# Reading an antibody interface with TonB

The target is the energy transducer TonB from Alphaproteobacteria: AQQAAQASAPAAPTARRGAADGLDVSAPPGASRNYAAKVRSWLYAHKIYPRRARMRHEEGRVQVRFVIDRAGVLIEGVIIQGSGNGALDEEAAAMMRRASPFPKAPGDVPGERIEFVAPIEFILPV

The starting binder is an antibody Fv: VH: QVQLVQSGAEVKKPGASVKVSCKASGYISRRHHLHWVRQAPGQGLEWMGETNFGSGSTTYNEKFKGKATMTRDTSTSTAYMELSSLRSEDTAVYYCTIYTLRLRALIYWGQGTLVTVSS VL: DIVMTQTPLSLSVTPGQPASISCRSSQSLDLDDGNYYLEWYLQKPGQSPKLLIYKVSNRASGVPDRFSGSGSGTGFTLKISRVEAEDVGVYYCFQHLLYPFTFGGGTKLEIK

Co-folded model of the target and the binder:
């Protein structure tokens, strides 16, 4: 679990490494699912398939954890499970930074900091 | 099409180790991920981890970190899983299976390898 | 971890009658990205598991059209419109949205 490139932030608050436990727990039912979906869609719209990986037909899956404030500003982003491909892992980290700021948290989503865990898949068409 | 052939059944004493092999025939590429799934007697299926066949990178279910070591040899198209410090609760059938990104599913399965740990 | 809960634990069905198996996840499996992270597998007696349904509702190659899958969010269903003798076995749902990937506990189907 320590082989992925990681930011300097440890797994301190409530989330555990490799767990999906935090994503839907931080917000009310229904409202949090809508916001979580919006945040993930926003993140995925910022994905760029690295040119070198595309040319080599390299595919993979990265699992990330990120924390935003209520204005959608990225506080922390880490790779919790890397793909085994440096270019793909670097893009996962970069896309989290590019996506900041994310959509603002609605009033019915509680907390000053909101945590998300998401897969990022790099798959090429046939 | 891909066929997965696993090594034969093993009987081991507690404290020993075992290495299960899974040989792929047919086309294997860097796009294939090989997964290991266990099934204890009378129990359901449990995902143990996966190995990217191209890179050799492995993602483990945390439950099996330190117990299982997953590797592969691209020259023989064979994946391996070694279980260490065997205990009676490690008795199970161990399956290898291949994930295809196109279907997003575990489509090719080995026949399973029974590992029995008894004193 | 995403917990997958299947109901019922077992079914005993008269041939020709329908069957329905439920799977609920502890977290939503919807990412609204056009991808779906829920499959169904059948393990016939003495055999390895075999893919039945991928992406919630798509039948794998060779799977009869009496099998159908549906669902979204946290709730998913496998239906068999008319159960046949060859359908005997244990059915598992499986999620691969987040690590660790997890199976449901299984539903045993038997012929009455």
């Amino acid at each position: 679990a320590q082989q992925a490139a990681q930011a300097s932030a440890p797994a301190a608050p409530t989330a555990r490494r490799g767990a999906a436990d935090g994503l839907d727990v931080s917000a009310p039912p229904g409202a949090s699912r809508n916001y979580a979906a919006k945040v993930r869609s926003w993140l995925y719209a910022h994905k760029i398939y690295p040119r070198r990986a595309r040319m080599r037909h390299e595919e993979g899956r990265v699992q990330v954890r990120f924390v935003i404030d209520r204005a959608g500003v990225l506080i922390e982003g880490v790779i919790i499970q890397g793909s085994g491909n440096g270019a793909l892992d670097e893009e996962a980290a970069a896309m989290m930074r590019r996506a900041s700021p994310f959509p603002k948290a609605p009033g019915d989503v509680p907390g000053e900091r909101i945590e998300f865990v998401a897969p990022i898949e790099f798959i090429l068409p046939v | 099409q891909v066929q997965l052939v696993q090594s034969g059944a093993e009987v081991k004493k507690p404290g020993a180790s075992v290495k299960v092999s899974c040989k792929a025939s047919g086309y294997i590429s860097r796009r294939h991920h090989l997964h290991w799934v266990r099934q204890a007697p009378g129990q359901g299926l449990e995902w143990m981890g996966e190995t990217n066949f191209g890179s050799g990178s492995t993602t483990y279910n945390e439950k099996f970190k330190g117990k299982a070591t997953m590797t592969r040899d691209t020259s023989t198209s064979t994946a391996y899983m070694e279980l260490s410090s065997l205990r009676s609760e490690d008795t199970a059938v161990y399956y290898c299976t291949i994930y295809t990104l196109r279907l997003r599913a575990l489509i090719y399965w080995g026949q399973g390898t029974l590992v029995t740990v008894s004193s | 971890d995403i917990v997958m809960t299947q109901t019922p634990l077992s079914l005993s069905v008269t041939p020709g009658q329908p069957a329905s198996i439920s799977c609920r996840s502890s977290q939503s499996l919807d990412l609204d990205d056009g991808n779906y992270y829920l499959e169904w597998y059948l393990q016939k007696p003495g055999q390895s598991p075999k893919l039945l349904i991928y992406k919630v509702s798509n039948r794998a190659s060779g799977v009869p059209d009496r099998f159908s899958g549906s669902g979204s969010g946290t709730g998913f269903t496998l239906k068999i419109s008319r159960v046949e003798a060859e359908d005997v076995g244990v059915y598992y749902c499986f999620q691969h949205l987040l690590y660790p990937f997890t199976f449901g506990g299984g539903t045993k189907l038997e012929i009455k």

The site spans a TonB helix bearing R33, R40 and Y44, strands bearing R61, Q63, Q81, V117, P119 and E121, and loops that include E59 and I123. Numbering is sequential along each chain, and antibody residues are marked heavy-chain or light-chain. Nothing here is measured: all structures and effects on binding are a model's predictions.

## 1. Light-chain Y37->L and Y99->M

If we introduce these replacements, should we expect the binder to improve?

Prediction: No, expect a steep decline. Light-chain Y99 originally rests against TonB R61, Q63 and Q81, while light-chain Y37 only grazes R61 and E121. The variant cannot be placed reliably. Losing the broad ring at 99 may matter, but neither replacement is tested alone.

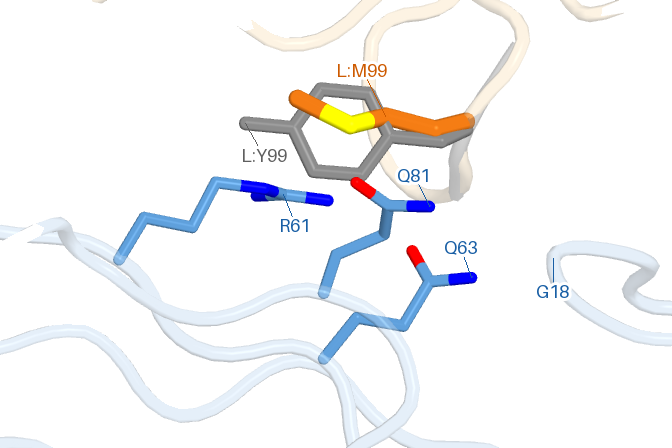
Light-chain Y99->M on the earlier pose, with the old side chain gray, the new one orange, and TonB R61, Q63 and Q81 blue. Throughout, dashed lines are the polar contacts of just the one model drawn; only those that persist from model to model count as bonds in the text.

## 2. Light-chain L31->Q and L97->D

Does this pair raise, lower or preserve predicted binding?

Prediction: It lowers it sharply. In the running best, light-chain L31 lies against TonB R40 and Y44, and light-chain L97 against P119. No dependable pose emerges, perhaps because polar groups substitute poorly for leucine's nonpolar packing.

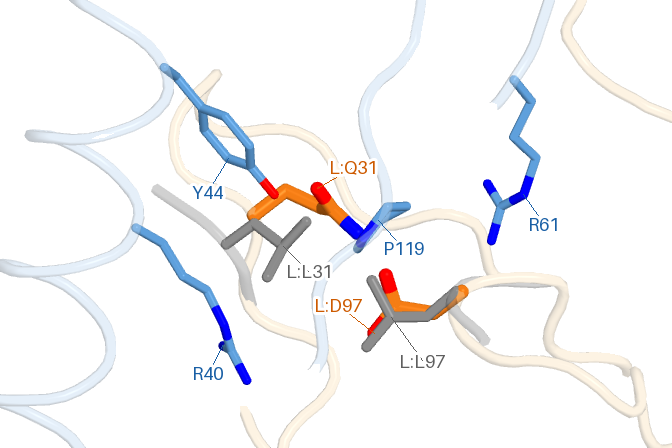
Light-chain L31->Q and L97->D on the earlier pose, beside TonB R40, Y44, R61 and P119.

## 3. Heavy-chain R30->T and H32->Y

Are these replacements expected to make the binder stick better?

Prediction: No, binding stays roughly level, and neither is kept. Heavy-chain R30 touches TonB H57 and hydrogen-bonds to its backbone, whereas neither new residue makes a lasting contact. The pose shifts and heavy-chain N52 bonds to the TonB E59 backbone, possibly compensating.

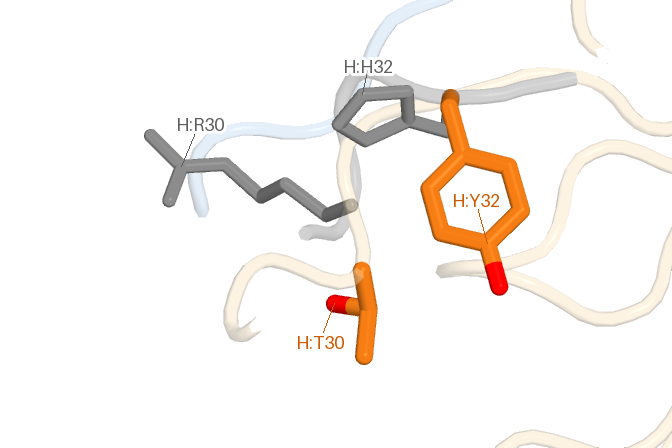
Heavy-chain R30->T and H32->Y, with the old binder overlaid on the new pose and no TonB residue near enough to draw.

## 4. Light-chain L31->D and L98->Q

Suppose both are present. Should we expect a poorer binder?

Prediction: Yes, a much poorer one. Light-chain L98 normally nestles against TonB Q63, V117 and A118, and light-chain L31 against the helix. The variant has no trustworthy pose, plausibly because two nonpolar contacts turn polar together.

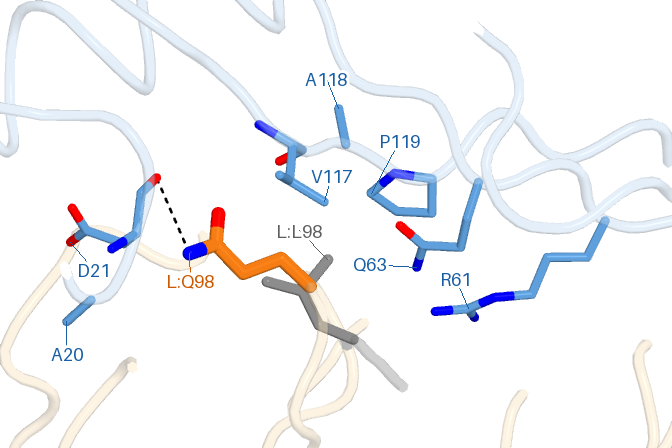
Light-chain L98->Q near TonB Q63, V117 and A118.

## 5. Heavy-chain S55->N

Is this replacement a predicted help, a hindrance or neither?

Prediction: A help, and it becomes the running best. Serine has no stable contact, whereas asparagine hydrogen-bonds to the backbone of TonB S83 and G84. The longer amide side chain probably spans a gap that serine cannot.

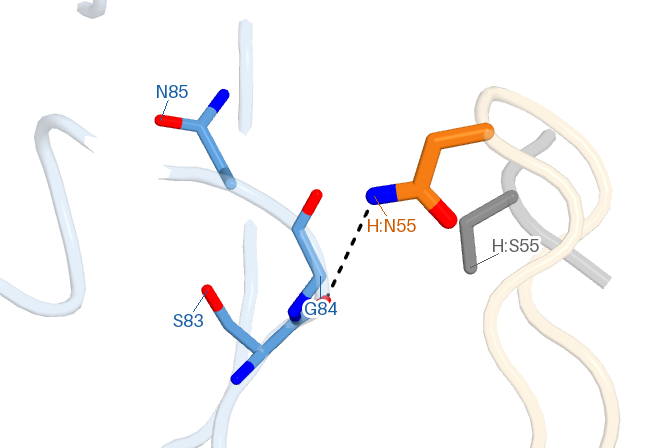
Heavy-chain S55->N beside TonB S83, G84 and N85.

## 6. Heavy-chain N55->D and light-chain L98->F

Is this variant predicted to bind worse than the running best?

Prediction: Yes, far worse. Its placement is uncertain, so explanations are tentative. Aspartate cannot donate hydrogen bonds to the TonB S83 and G84 backbone as asparagine can, and phenylalanine may fit poorly where leucine meets Q63, V117 and A118.

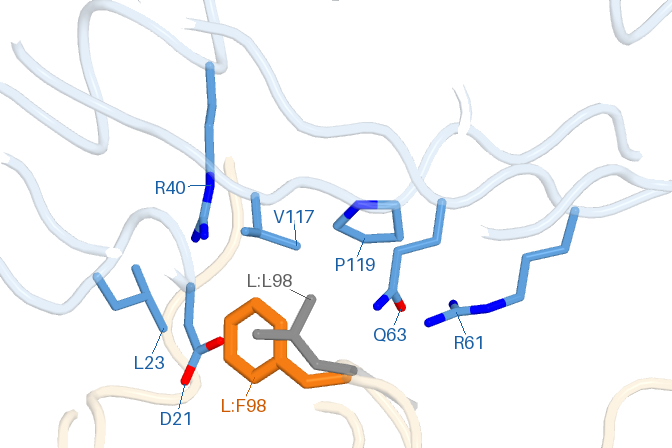
Light-chain L98->F on the earlier pose, near TonB Q63, V117 and P119.

## 7. Heavy-chain S29->F, N55->S and L103->D

If we make all three replacements, should we expect improvement?

Prediction: No, expect a decline. Heavy-chain positions 29 and 103 make no lasting contact before or after. Serine at 55 gives up the bonds to TonB S83 and G84, a likely cost given variant 5. Elsewhere, a bond to TonB S83 and a salt bridge to R33 appear, while bonds to R56 and Q81 vanish.

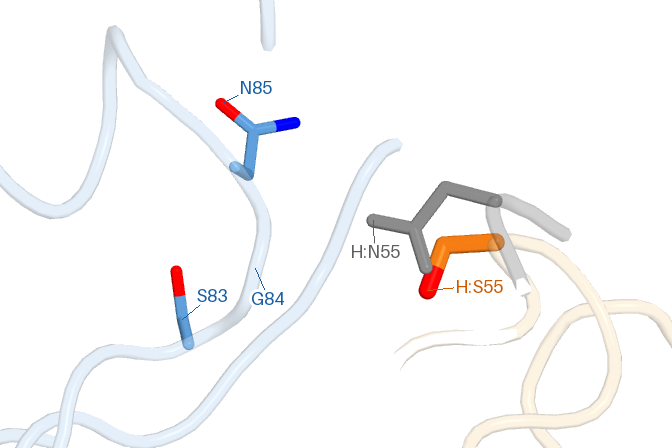
Heavy-chain N55->S beside TonB S83, G84 and N85.

## 8. Heavy-chain R31->I

Does isoleucine here raise, lower or preserve modelled binding?

Prediction: It lowers it. Arginine forms a salt bridge with TonB E59 and a hydrogen bond to the L124 backbone. Isoleucine still touches E59 in a shifted pose but supplies neither interaction, suggesting that packing alone is insufficient here.

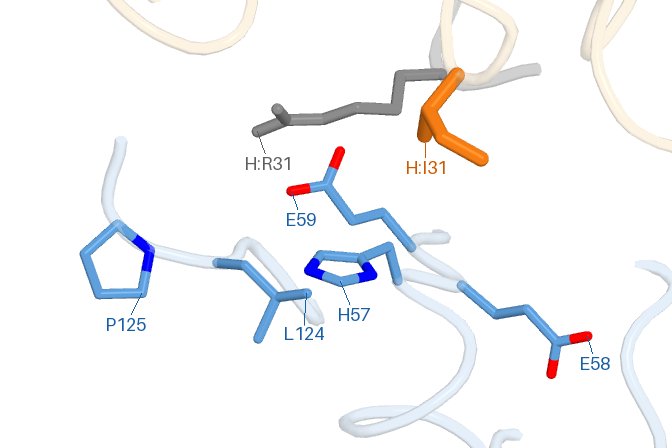
Heavy-chain R31->I near TonB E59 and L124.

## 9. Light-chain S28->D and H96->T

Is this pair expected to tighten the hold on TonB?

Prediction: Yes, binding improves, and both are carried forward. Light-chain S28 only brushes TonB L23 and R33, whereas aspartate lies against R33 and pairs with its positive charge. Light-chain position 96 goes from a faint contact with TonB R61 to hydrogen-bonding it through its own backbone. Packing also grows around TonB E59 and E121. Either replacement could be responsible.

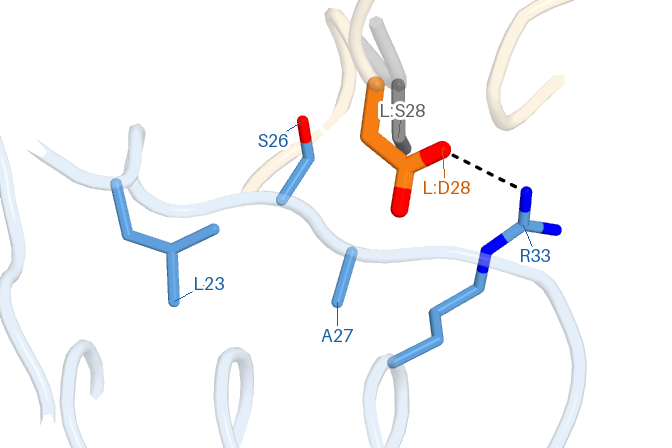
Light-chain S28->D near TonB L23 and R33.

## 10. Heavy-chain R102->I with light-chain D28->L and L97->F

Suppose these three are present. Is a poorer binder expected?

Prediction: No, a better one, and it becomes the running best. Heavy-chain I102 settles against TonB I123, which arginine hardly reaches. Light-chain L28 trades the salt bridge for packing against TonB L23 and R33. Light-chain F97 keeps its backbone bond to TonB R61 and its contact with P119.

As the pose shifts, light-chain L31 gains TonB A36 and A37, while TonB E121 gains heavy-chain L101 and loses some other contacts. Better nonpolar matching may explain the joint gain.

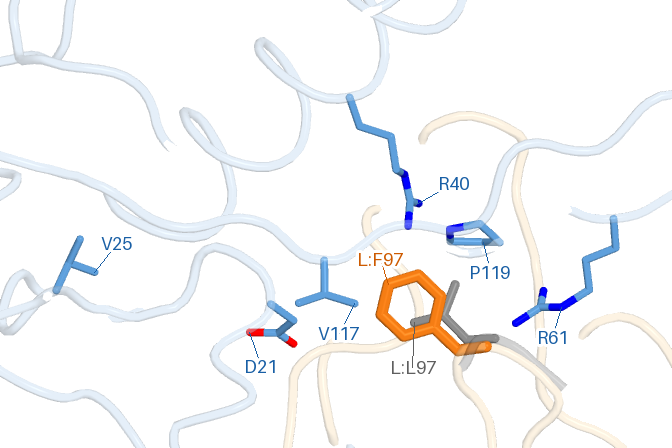
Light-chain L97->F near TonB R40, R61 and P119.

## 11. Heavy-chain R31->M with light-chain L31->D and N35->M

What is the computed verdict on this trio: help, hindrance or neither?

Prediction: A major hindrance. No reliable pose is found. Methionine cannot preserve the heavy-chain R31 salt bridge to TonB E59, and light-chain D31 brings charge where leucine meets TonB A36, A37 and R40. Light-chain N35, which rests on TonB Y44, changes too, so the blame cannot be divided.

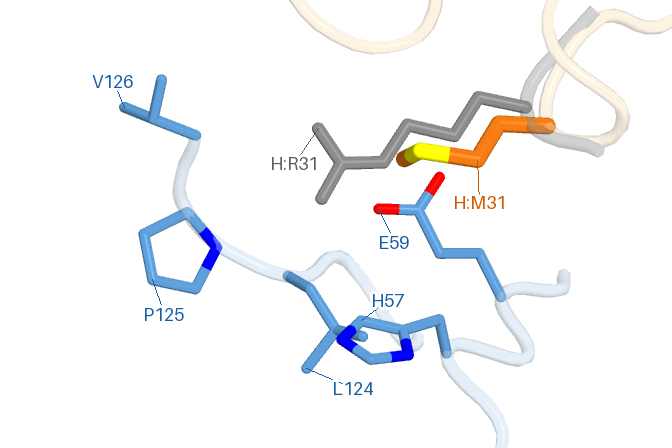
Heavy-chain R31->M on the earlier pose, near TonB H57, E59 and L124.

## 12. Light-chain F97->L

Is this variant expected to bind worse than the running best?

Prediction: Yes, worse. This isolates one replacement from variant 10 and supports phenylalanine. Both residues meet TonB R61 and P119, so local contacts do not explain the difference. The ring may steady the pose: without it, the binder shifts, losing packing at TonB A36 and E121 and a salt bridge to R40.

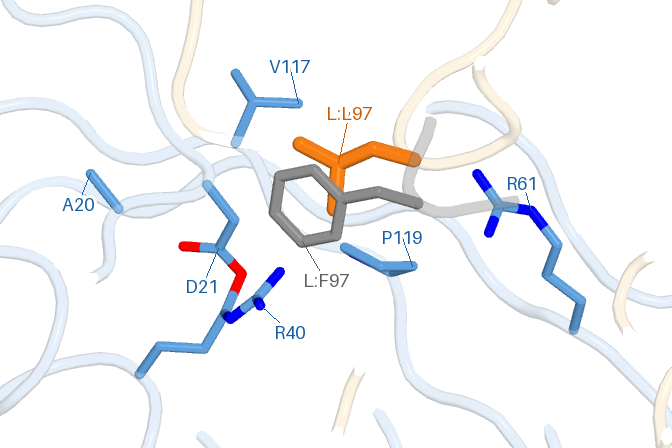
Light-chain F97->L near TonB R40, R61 and P119.

## 13. Light-chain D30->Y

If we introduce tyrosine here, should we expect a better binder?

Prediction: No, expect a decline. Aspartate only skims TonB R33, and tyrosine only skims A9 and R40. The cost seems indirect: the pose moves, light-chain L31 leaves TonB A36 and A37, and heavy-chain L101 leaves TonB E121.

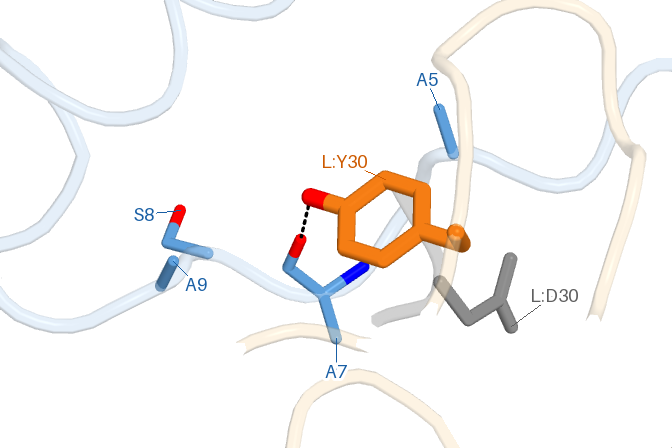
Light-chain D30->Y near TonB A7, S8 and A9.

## 14. Light-chain L31->Y

Does this replacement raise, lower or preserve predicted binding?

Prediction: It lowers it. Leucine sits on TonB A36, A37 and R40, whereas tyrosine reaches Y44, P119 and I120 and bonds to the E121 backbone. The shifted pose gains some contacts but loses others, including the salt bridge from light-chain D33 to TonB R40. The ring may be too large for leucine's place on the helix.

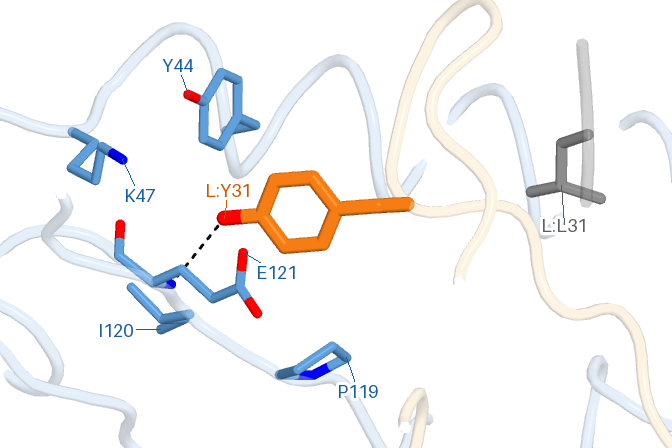
Light-chain L31->Y, with the old binder overlaid on the new pose, near TonB Y44, P119, I120 and E121.

## 15. Light-chain D33->T, N35->F and L98->F

Are these replacements expected to make the binder stick better?

Prediction: No, binding becomes much worse. In an altered pose, light-chain T33 loses the salt bridge to TonB R40 and merely grazes S41. Light-chain F35 loses TonB Y44, and light-chain F98 keeps TonB V117 but not Q63 or A118. Any of these losses could contribute.

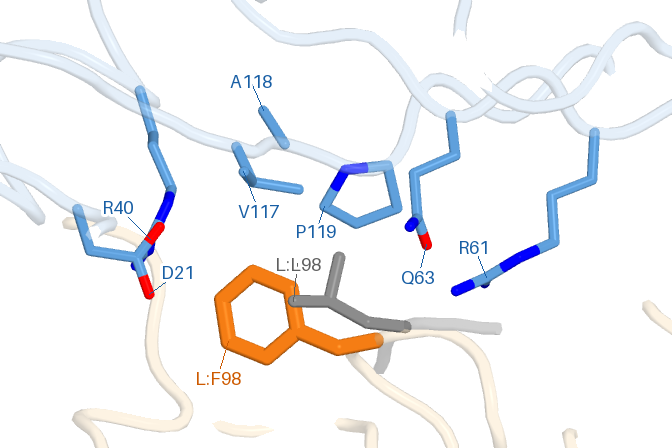
Light-chain L98->F near TonB Q63, V117 and A118.

## What TonB wants from a binder

Variant 10 is the overall best and is predicted to bind far better than the start. It carries heavy-chain S55->N and R102->I with light-chain S28->L, H96->T and L97->F.

Its sequence is: VH: QVQLVQSGAEVKKPGASVKVSCKASGYISRRHHLHWVRQAPGQGLEWMGETNFGNGSTTYNEKFKGKATMTRDTSTSTAYMELSSLRSEDTAVYYCTIYTLILRALIYWGQGTLVTVSS VL: DIVMTQTPLSLSVTPGQPASISCRSSQLLDLDDGNYYLEWYLQKPGQSPKLLIYKVSNRASGVPDRFSGSGSGTGFTLKISRVEAEDVGVYYCFQTFLYPFTFGGGTKLEIK

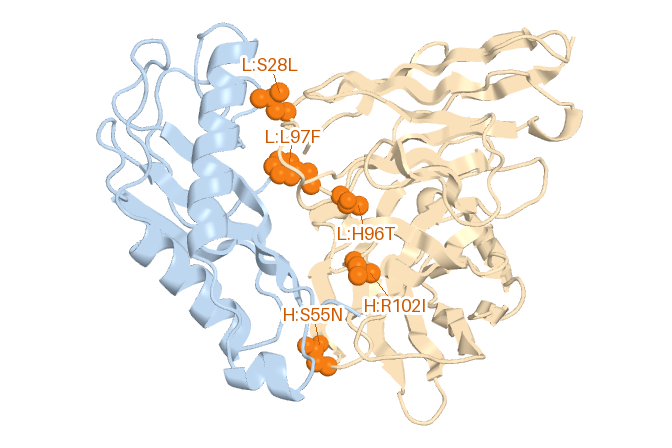
The final complex, with TonB pale blue, the binder pale orange, and side chains that differ from the start as orange spheres.

On TonB's strands, the predictions favor light-chain F97 against P119, light-chain L98 against V117 and A118, and light-chain Y99 across R61, Q63 and Q81. Backbone hydrogen bonds from light-chain positions 96, 97 and 99 reinforce this packing. On the helix, they favor a compact nonpolar light-chain L31, with acidic light-chain D32 and D33 pairing with TonB R33 and R40.

In the heavy chain, they favor positive R31 and R104 opposite TonB E59 and E121, and nonpolar heavy-chain L101 and I102 against TonB I123. Heavy-chain N55 helps when introduced, although its bonds are not among the final steady contacts.

The predictions argue against removing the charge at heavy-chain 31, shrinking light-chain F97 to leucine, or placing tyrosine at light-chain 30 or 31. Polar residues at light-chain 31, 97 or 98, and phenylalanine at 98, also look unfavorable, though that evidence comes only from combined replacements.